Target, a glutaredoxin from Gammaproteobacteria: MMALYHFETCPYCHKVRHFLGQHALAIELRDTANDVTAKSELIAGGGRHRVPCLRIQKPDDTVEWLFESDDIIAYLKAWLSAH

Starting binder, a 126-residue nanobody (VHH): EVQLQASGGGLVQAGGSLRLSCAASGRTSSILAMAWFRQAPGKEREFVTAIFLKSGSTSYTDSVKGRFTISRDNAKNTVYLEMNSLKPEDTAVYYCATLKAYSPDGIYDEEDVRYWGQGTQVTVSS

The predicted pose of the binder on its target:
């Protein structure tokens, strides 16, 4: 459903992870620094190695790759309001 | 909104030094990283250096390593670029910017920028 591609020391990633913790959201974390598969998935799907990026798998199996920490947080706020 | 004011450019002979300043105003608490880009005549604007304001972590494009130093004064919401051993190829308009993304290799492009300042001209004569 959703996975966050992140880098532990990235301050933009920390902002998103902090939001996840505040709302007890159990979203899979993919470490692109230490996991070559996660890095490759992000580059192939999202087009560039930039973090954070939220991978969203929709019910019709299409995938959205959402970059930028503030946009990710806005999406998650809207998702929480709908669920 | 964030406004960025760059200053300190000028004319200098090769081998000389200059210090650029970039003062941020507005919603400065939202700024996590700042950078300098430059655009030489007839060229695309290119990344020079970045600093993450909280940690002080820095990165540089290869052509300026060892010659340029980025620093910050968080109390003044200002970053500085100290340019030493200047070469004619450093001649460019230098732009201050804020970043909106993290690049693990420390190299950024214009797509990573949220706010741009106006440029300041640096001219290095031989």
């Amino acid at each position: 459903m959703m996975a966050l591609y992140h880098f532990e020391t990235c301050p933009y990633c920390h902002k998103v992870r902090h939001f996840l913790g505040q709302h007890a959201l159990a979203i899979e974390l993919r470490d692109t620094a230490n996991d070559v598969t996660a890095k490759s998935e992000l580059i192939a799907g999202g087009g560039r190695h930039r973090v954070p990026c939220l991978r969203i798998q929709k019910p019709d199996d299409t995938v959205e790759w959402l970059f930028e920490s503030d946009d990710i947080i806005a999406y998650l706020k809207a998702w929480l309001s709908a669920h | 909104e964030v406004q960025l004011q760059a200053s300190g450019g000028g004319l200098v002979q090769a081998g000389g030094s200059l210090r650029l300043s970039c003062a941020a105003s507005g919603r400065t608490s939202s700024i996590l990283a700042m950078a300098w880009f430059r655009q030489a005549p007839g060229k695309e604007r290119e990344f020079v250096t970045a600093i993450f304001l909280k940690s002080g972590s820095t990165s540089y494009t290869d052509s300026v390593k060892g010659r340029f130093t980025i620093s910050r004064d968080n109390a003044k919401n200002t970053v500085y670029l100290e340019m030493n051993s200047l070469k004619p190829e450093d001649t460019a308009v230098y732009y201050c910017a804020t970043l909106k993304a993290y690049s693990p290799d420390g190299i950024y492009d214009e797509e990573d920028v949220r706010y741009w300042g106006q440029g300041t001209q640096v001219t290095v004569s031989s």

The site lay around the target's Cys10. Residues are numbered sequentially along each chain, not by an antibody scheme. The binder's CDR1 and CDR2 met the target's helical Pro11 and Tyr12, while CDR3 reached across target Phe7, Cys10, the Arg48 to Val51 loop and Glu68. Every structure and binding outcome here came from computation, not from experiment. Each mutant was made from, and compared with, the best design up to that point, called the parent sequence.

P104Y was examined first, and predicted binding was diminished by it. In CDR3, Pro104 had packed against target Phe7 and His49. Tyrosine is larger and frees the backbone that proline restrains, but the mutant could not be placed reliably on the target, so the cause remained open.

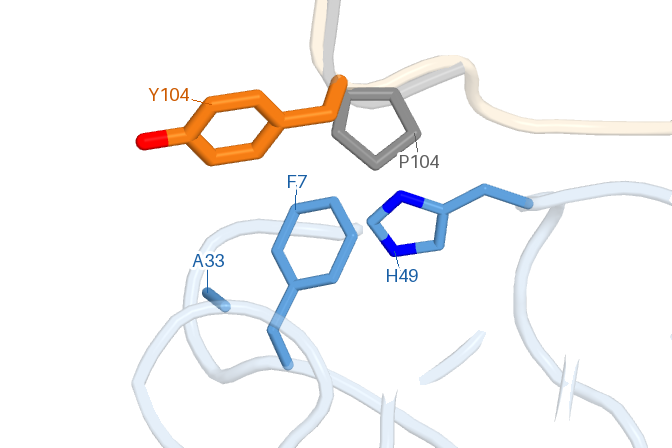
P104Y near target Phe7, Ala33 and His49, with the old side chain in gray, the new one in orange and target residues in blue. In every panel, a dashed line is a polar contact in that particular model; a bond that most other predictions lack is treated as absent in the text.

The D112Q mutant's computed affinity was lower than that of the parent sequence. Asp112 of CDR3 had formed salt bridges with target Arg48 and Arg50 and also rested against Arg50. Glutamine can hydrogen-bond but has no charge to offer two arginines, which may explain why no dependable complex emerged.

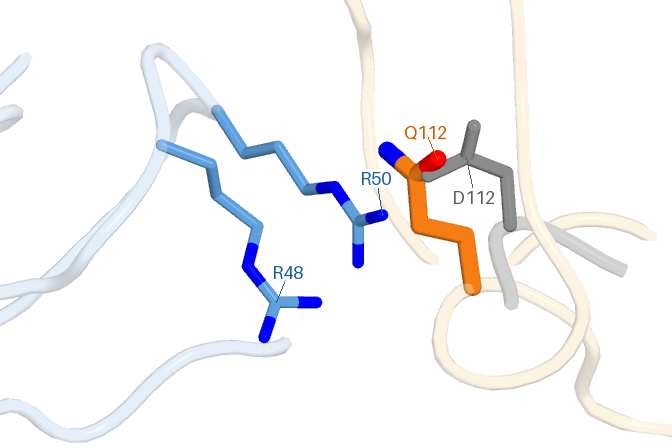
D112Q beside target Arg48 and Arg50.

For D112Y, the modelled interface was worse than that of the parent sequence. An aromatic ring can stack on arginine, but here it apparently could not stand in for the small, charged aspartate. The binding mode was again uncertain.

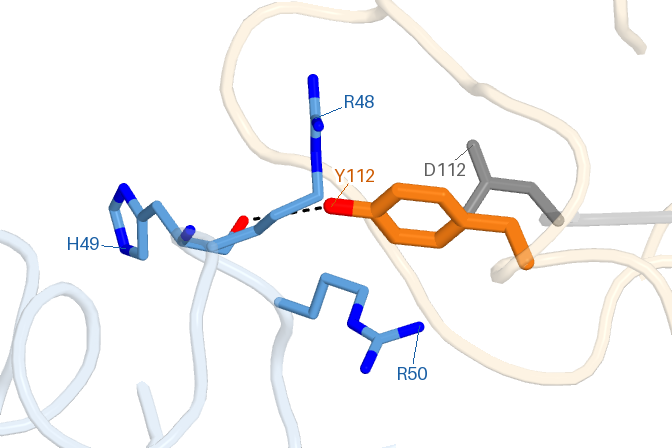
D112Y with target Arg48, His49 and Arg50.

The A101Q/P104Y mutant showed better predicted binding and became the parent sequence. In CDR3, Ala101 had only grazed target Tyr12, Arg50 and Val51, whereas the longer, polar Gln101 lay against Arg50 and Glu68. Tyr104 kept proline's contacts with target Phe7 and His49 and added target Ala33, and binder Tyr102 gained a contact with target Pro11. Since P104Y alone had lost ground, the tyrosine seemed to need Gln101 beside it; A101Q was not tested alone.

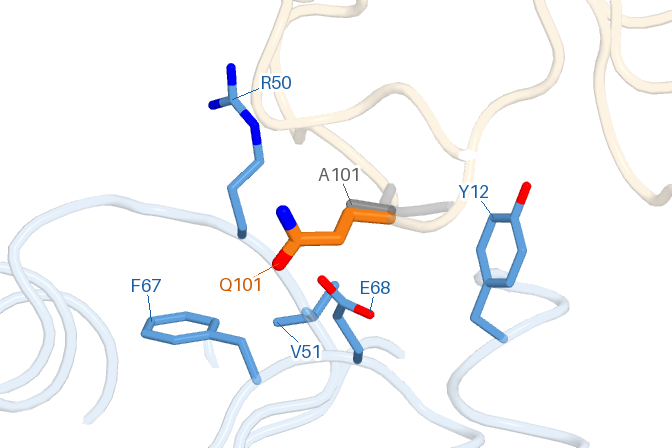
A101Q among target Tyr12, Arg50, Val51, Phe67 and Glu68.

Q101F/Y104M seemed to diminish affinity in the prediction. It put a hydrophobic ring where glutamine had met the charged target residues Arg50 and Glu68, and a flexible chain where tyrosine had met target Phe7, Ala33 and His49. With no trustworthy structure, either edit could have been responsible.

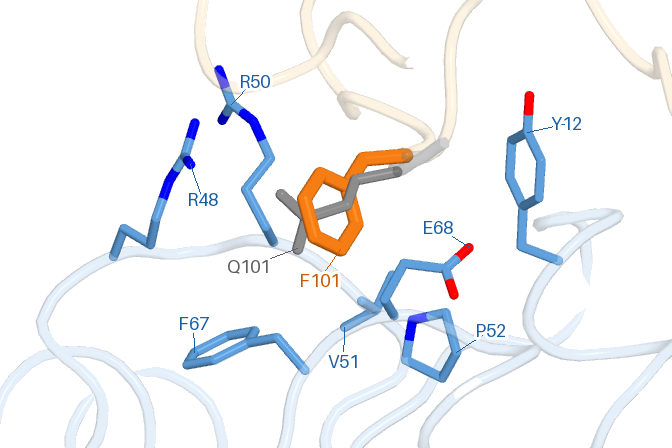
Q101F with target Tyr12, Arg48, Arg50, Val51, Phe67 and Glu68.

Q101G/R114E was predicted to make a far poorer binder than the parent sequence. Glycine removed the side chain lying on target Arg50 and Glu68, while CDR3's Arg114, a salt-bridge partner of Glu68, became an acid itself. Lost packing and charge repulsion were both plausible causes, though no reliable arrangement was found to check them against.

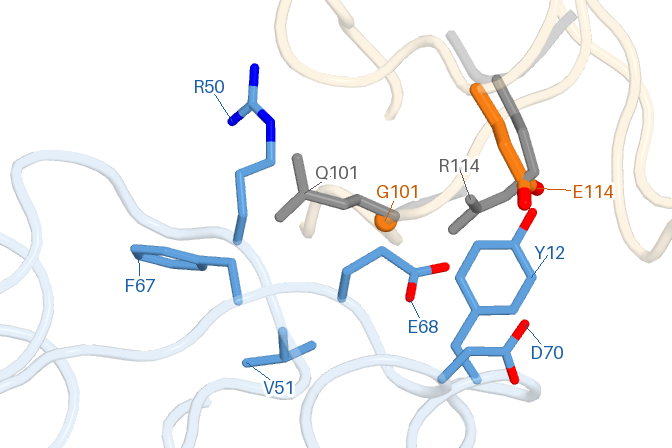
Q101G/R114E near target Arg50, Val51, Glu68 and Asp70.

Next came Y102F, and predicted binding was essentially unaffected by it. Like the tyrosine, Phe102 sat in CDR3 against target Phe7, Cys10, Pro11 and Val51, with a hydrogen bond between its backbone and that of Val51. The hydroxyl therefore appeared to add little. The parent sequence kept Tyr102.

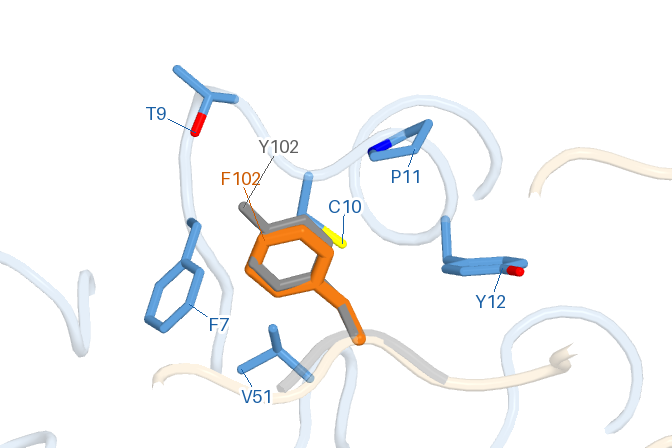
Y102F against target Phe7, Cys10, Pro11, Tyr12 and Val51.

Compared with the parent sequence, the D109G mutant had lower computed affinity. Asp109 of CDR3 had been another salt-bridge partner for target Arg48 and Arg50. Glycine removed that charge and may also have loosened the loop, and the position of the nanobody became doubtful.

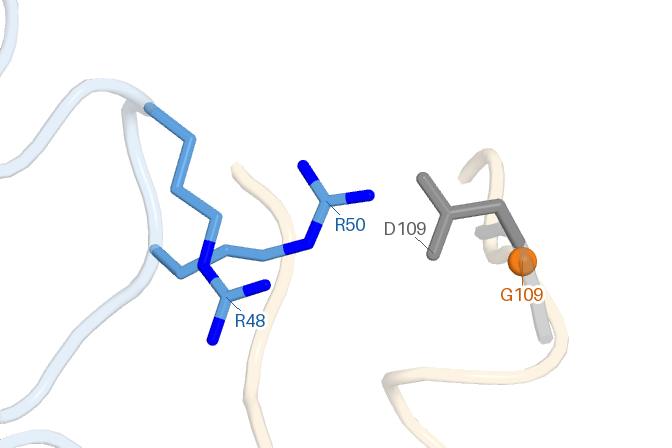
D109G beside target Arg48 and Arg50.

The modelled interface of Y104A/D112G was far worse than that of the parent sequence, with no credible docking. One edit stripped the ring from target Phe7, Ala33 and His49, and the other took an acid from target Arg48 and Arg50. Two neighbouring anchors were probably weakened at once, in unknown shares.

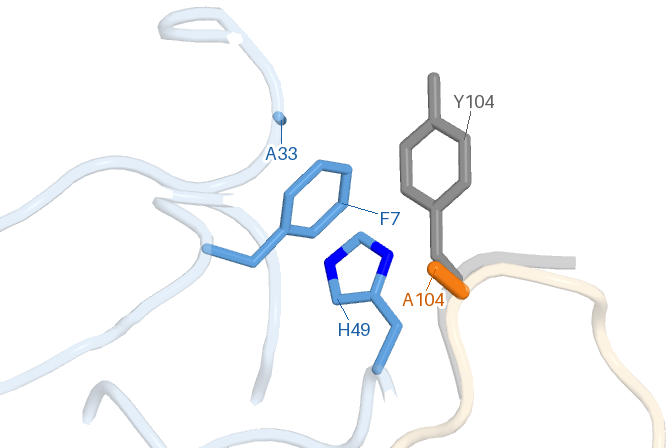
Y104A with target Phe7, Ala33 and His49.

The F52Y/D112E mutant showed much poorer predicted binding. Phe52 of CDR2 had packed on target Pro11 and Tyr12, and Asp112 had bridged the target's two arginines. Both edits were conservative, adding a hydroxyl and lengthening an acid by one carbon, yet the complex could not be modelled with confidence. Fit may be tight at either position, and the loss could not be assigned to one.

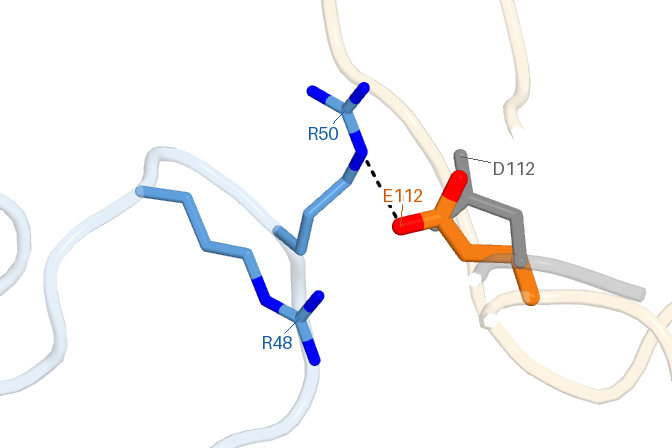
D112E beside target Arg48 and Arg50.

L32Q appeared to reduce computed affinity. In CDR1, Gln32 still touched target Pro11 and Tyr12, as leucine had, so the contacts alone did not explain the drop. A polar amide is presumably a poorer match for these two rings than a hydrocarbon side chain.

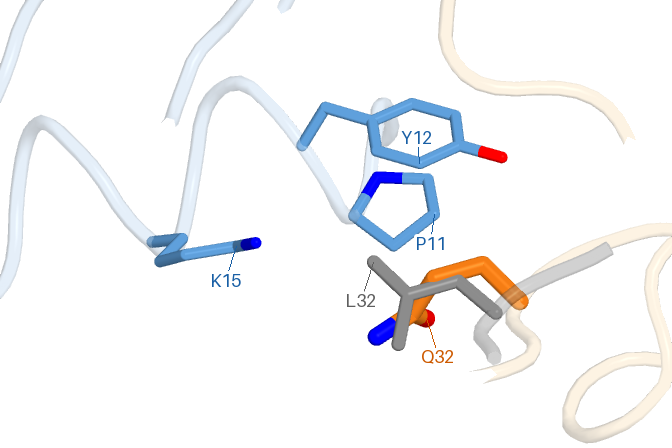
L32Q near target Pro11, Tyr12 and Lys15.

With A33L, the nanobody was expected to be a poorer binder than the parent sequence. The binder's Ala33, in CDR1, had made only marginal contact with target Tyr12. Leucine might have crowded that ring or the binder's own loops, but the mutant's structure was too uncertain to tell.

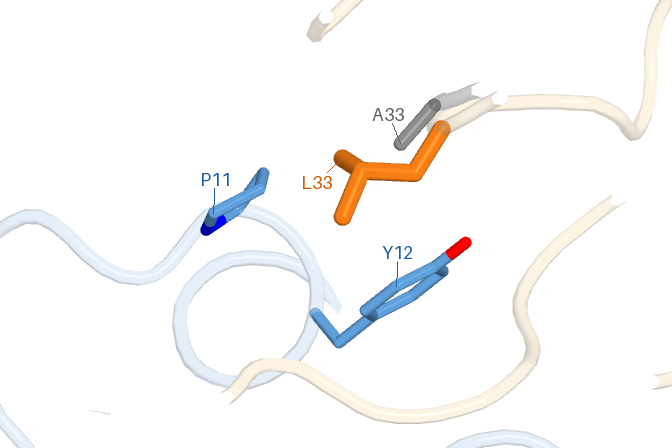
A33L near target Pro11 and Tyr12.

Y102N/Y108G was examined, and predicted binding was greatly diminished by it. Asparagine replaced the ring lying on target Phe7, Cys10, Pro11 and Val51. Tyr108 of CDR3 had merely brushed target Arg50, though it may have supported the loop's shape. No convincing complex resulted, and the two losses could not be separated.

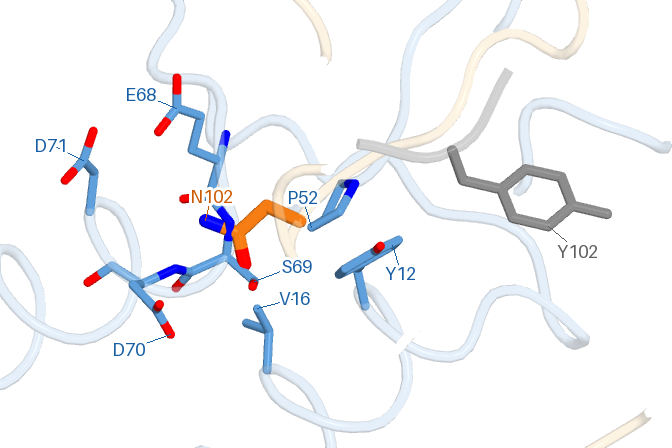
Y102N, with the mutant laid onto the earlier design's pose, shown with target Tyr12, Val16, Pro52, Glu68, Ser69, Asp70 and Asp71.

The Y104E/D109S mutant's computed affinity fell far below that of the parent sequence. A carboxylate replaced the ring facing target Phe7, Ala33 and His49, and neutral serine replaced an acid paired with target Arg48 and Arg50. Net charge was unchanged, which suggested that the placement of charge and packing mattered more than the total, although the bound geometry was unresolved.

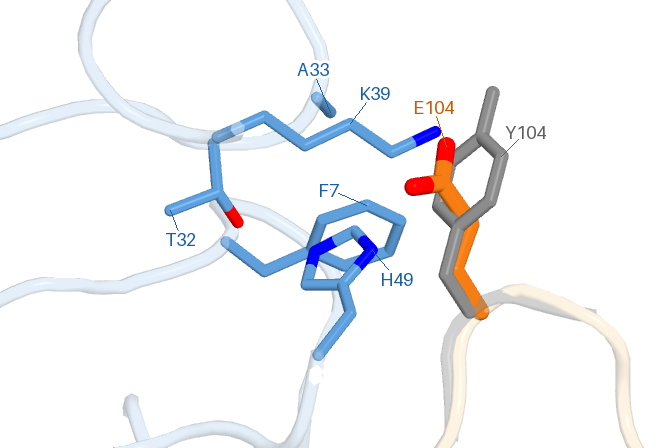
Y104E with target Phe7, Thr32, Ala33, Lys39 and His49.

For D112K, the predicted interface was far worse than that of the parent sequence, and no stable placement was identified. Lysine put a positive charge where aspartate had paired with target Arg48 and Arg50. Repulsion on top of the lost salt bridges would explain why it fared worse than neutral glutamine or tyrosine.

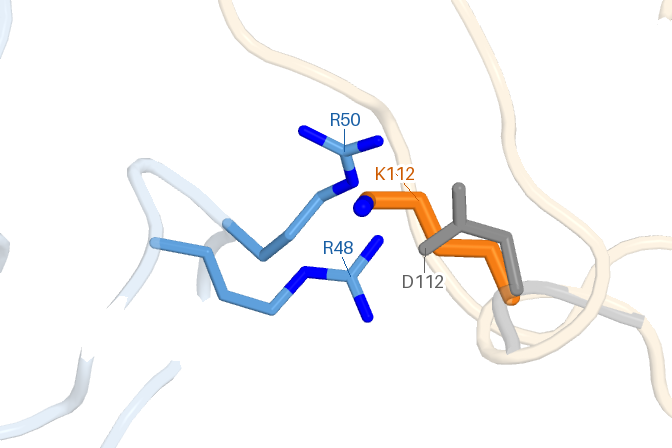
D112K, with the mutant laid onto the earlier design's pose, beside target Arg48 and Arg50.

The R114K mutant showed better predicted binding, and the edit was carried into the parent sequence. Arg114 had paired with target Glu68, whereas Lys114 paired with target Asp70. Because binder Lys100 already bridged to Glu68, the gain may have come from giving each acid its own positive partner.

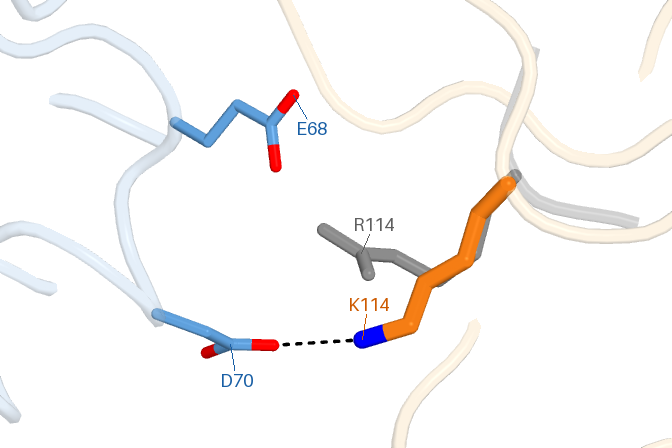
R114K near target Glu68 and Asp70.

Y102H seemed to enhance computed affinity greatly, and this mutant became the parent sequence. His102 kept the packing on target Phe7 and Cys10 and the backbone hydrogen bond to target Val51. It now lay against target Tyr12 and no longer against Pro11 or the rest of Val51, while binder Glu111 lost its packing on target Arg48. A smaller, more polar ring may sit better beside Cys10, but these shifts did not fully account for so large a gain.

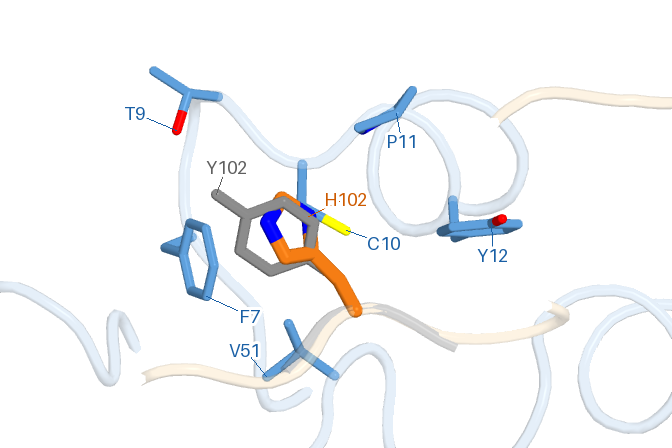
Y102H among target Phe7, Thr9, Cys10, Pro11, Tyr12 and Val51.

F52H/K100W was predicted to give a far poorer binder than the parent sequence. His52 hardly reached target Pro11 and Tyr12, on which phenylalanine had packed. In CDR3, Trp100 lay against target Phe67 and Glu68 but could not form lysine's salt bridge to Glu68. The new aromatic contact apparently did not offset the losses, though neither edit was tested alone.

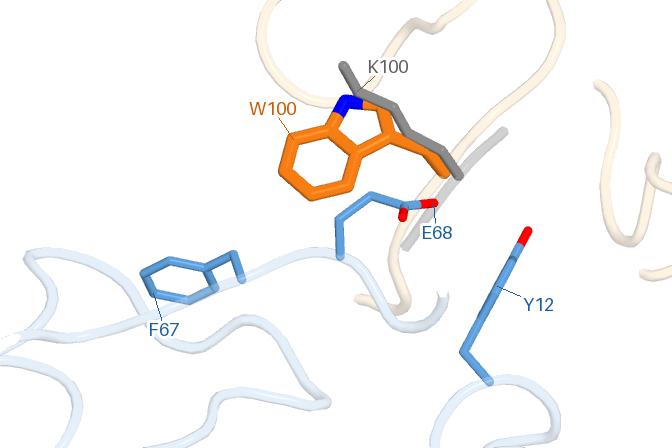
K100W with target Tyr12, Phe67 and Glu68.

When D109L was examined, predicted binding was diminished by it. Leucine made only a glancing contact with target Arg50, and the salt bridges to Arg48 and Arg50 were gone. Together with the glycine mutant, this suggested that the position needed its charge and that bulk was no substitute.

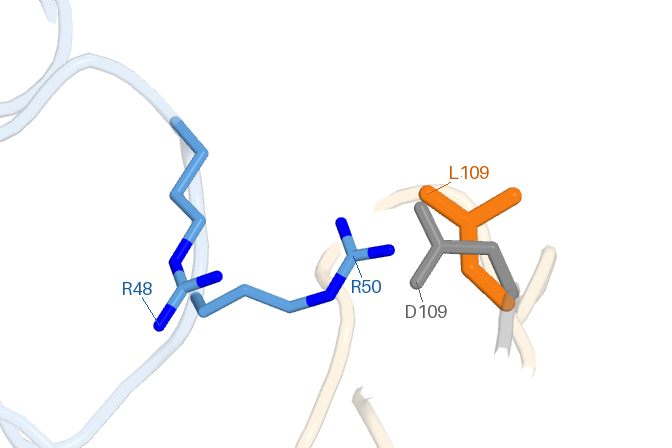
D109L beside target Arg48 and Arg50.

The best design overall carried A101Q/Y102H/P104Y/R114K, all in CDR3: EVQLQASGGGLVQAGGSLRLSCAASGRTSSILAMAWFRQAPGKEREFVTAIFLKSGSTSYTDSVKGRFTISRDNAKNTVYLEMNSLKPEDTAVYYCATLKQHSYDGIYDEEDVKYWGQGTQVTVSS

Its predicted binding was far better than that of the starting binder, and its interface was modelled with confidence. In this complex, Gln101 packed only on target Arg50, and Tyr104 also made a backbone hydrogen bond with target His49.

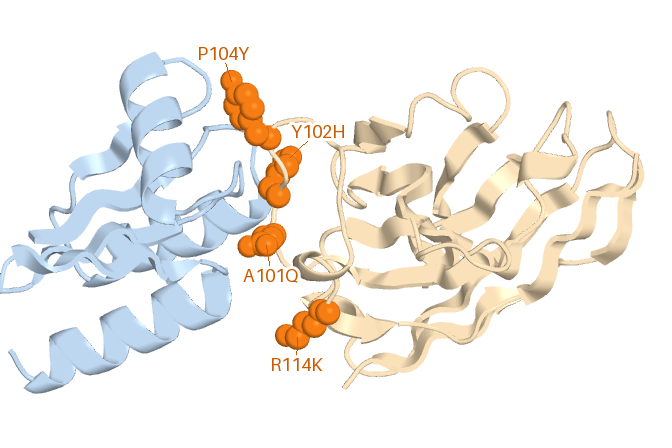
The whole final complex, with the target in pale blue, the binder in pale orange and the side chains that differ from the start as orange spheres.

Against this target, the predictions favored a compact aromatic ring at binder position 102, next to target Phe7, Cys10 and Tyr12, with its backbone bonded to target Val51. Histidine did best, and tyrosine and phenylalanine were about equal. Tyr104 was favored on target Phe7, Ala33 and His49, but only in the company of Gln101. The target's Pro11 and Tyr12 were best covered by the binder's hydrophobic Leu32 and Phe52, with a small residue at binder position 33.

The predictions also favored matched charges. Binder Asp109 and Asp112, joined by Glu111, met the target's Arg48 and Arg50 patch, while binder Lys100 and Lys114 paired with target Glu68 and Asp70. Binder Leu99 and Ser103, hydrogen-bonded to target Tyr12 and Arg50 respectively, were never varied, nor was Glu111. The changes to avoid were removing the charge at 109 or 112, reversing it at 112, placing a polar amide at 32 and adding bulk at 33. Losing the ring at 102 or 104, changing Phe52 or giving up the positive charge at 100 or 114 also looked unfavorable, though only as parts of double mutants.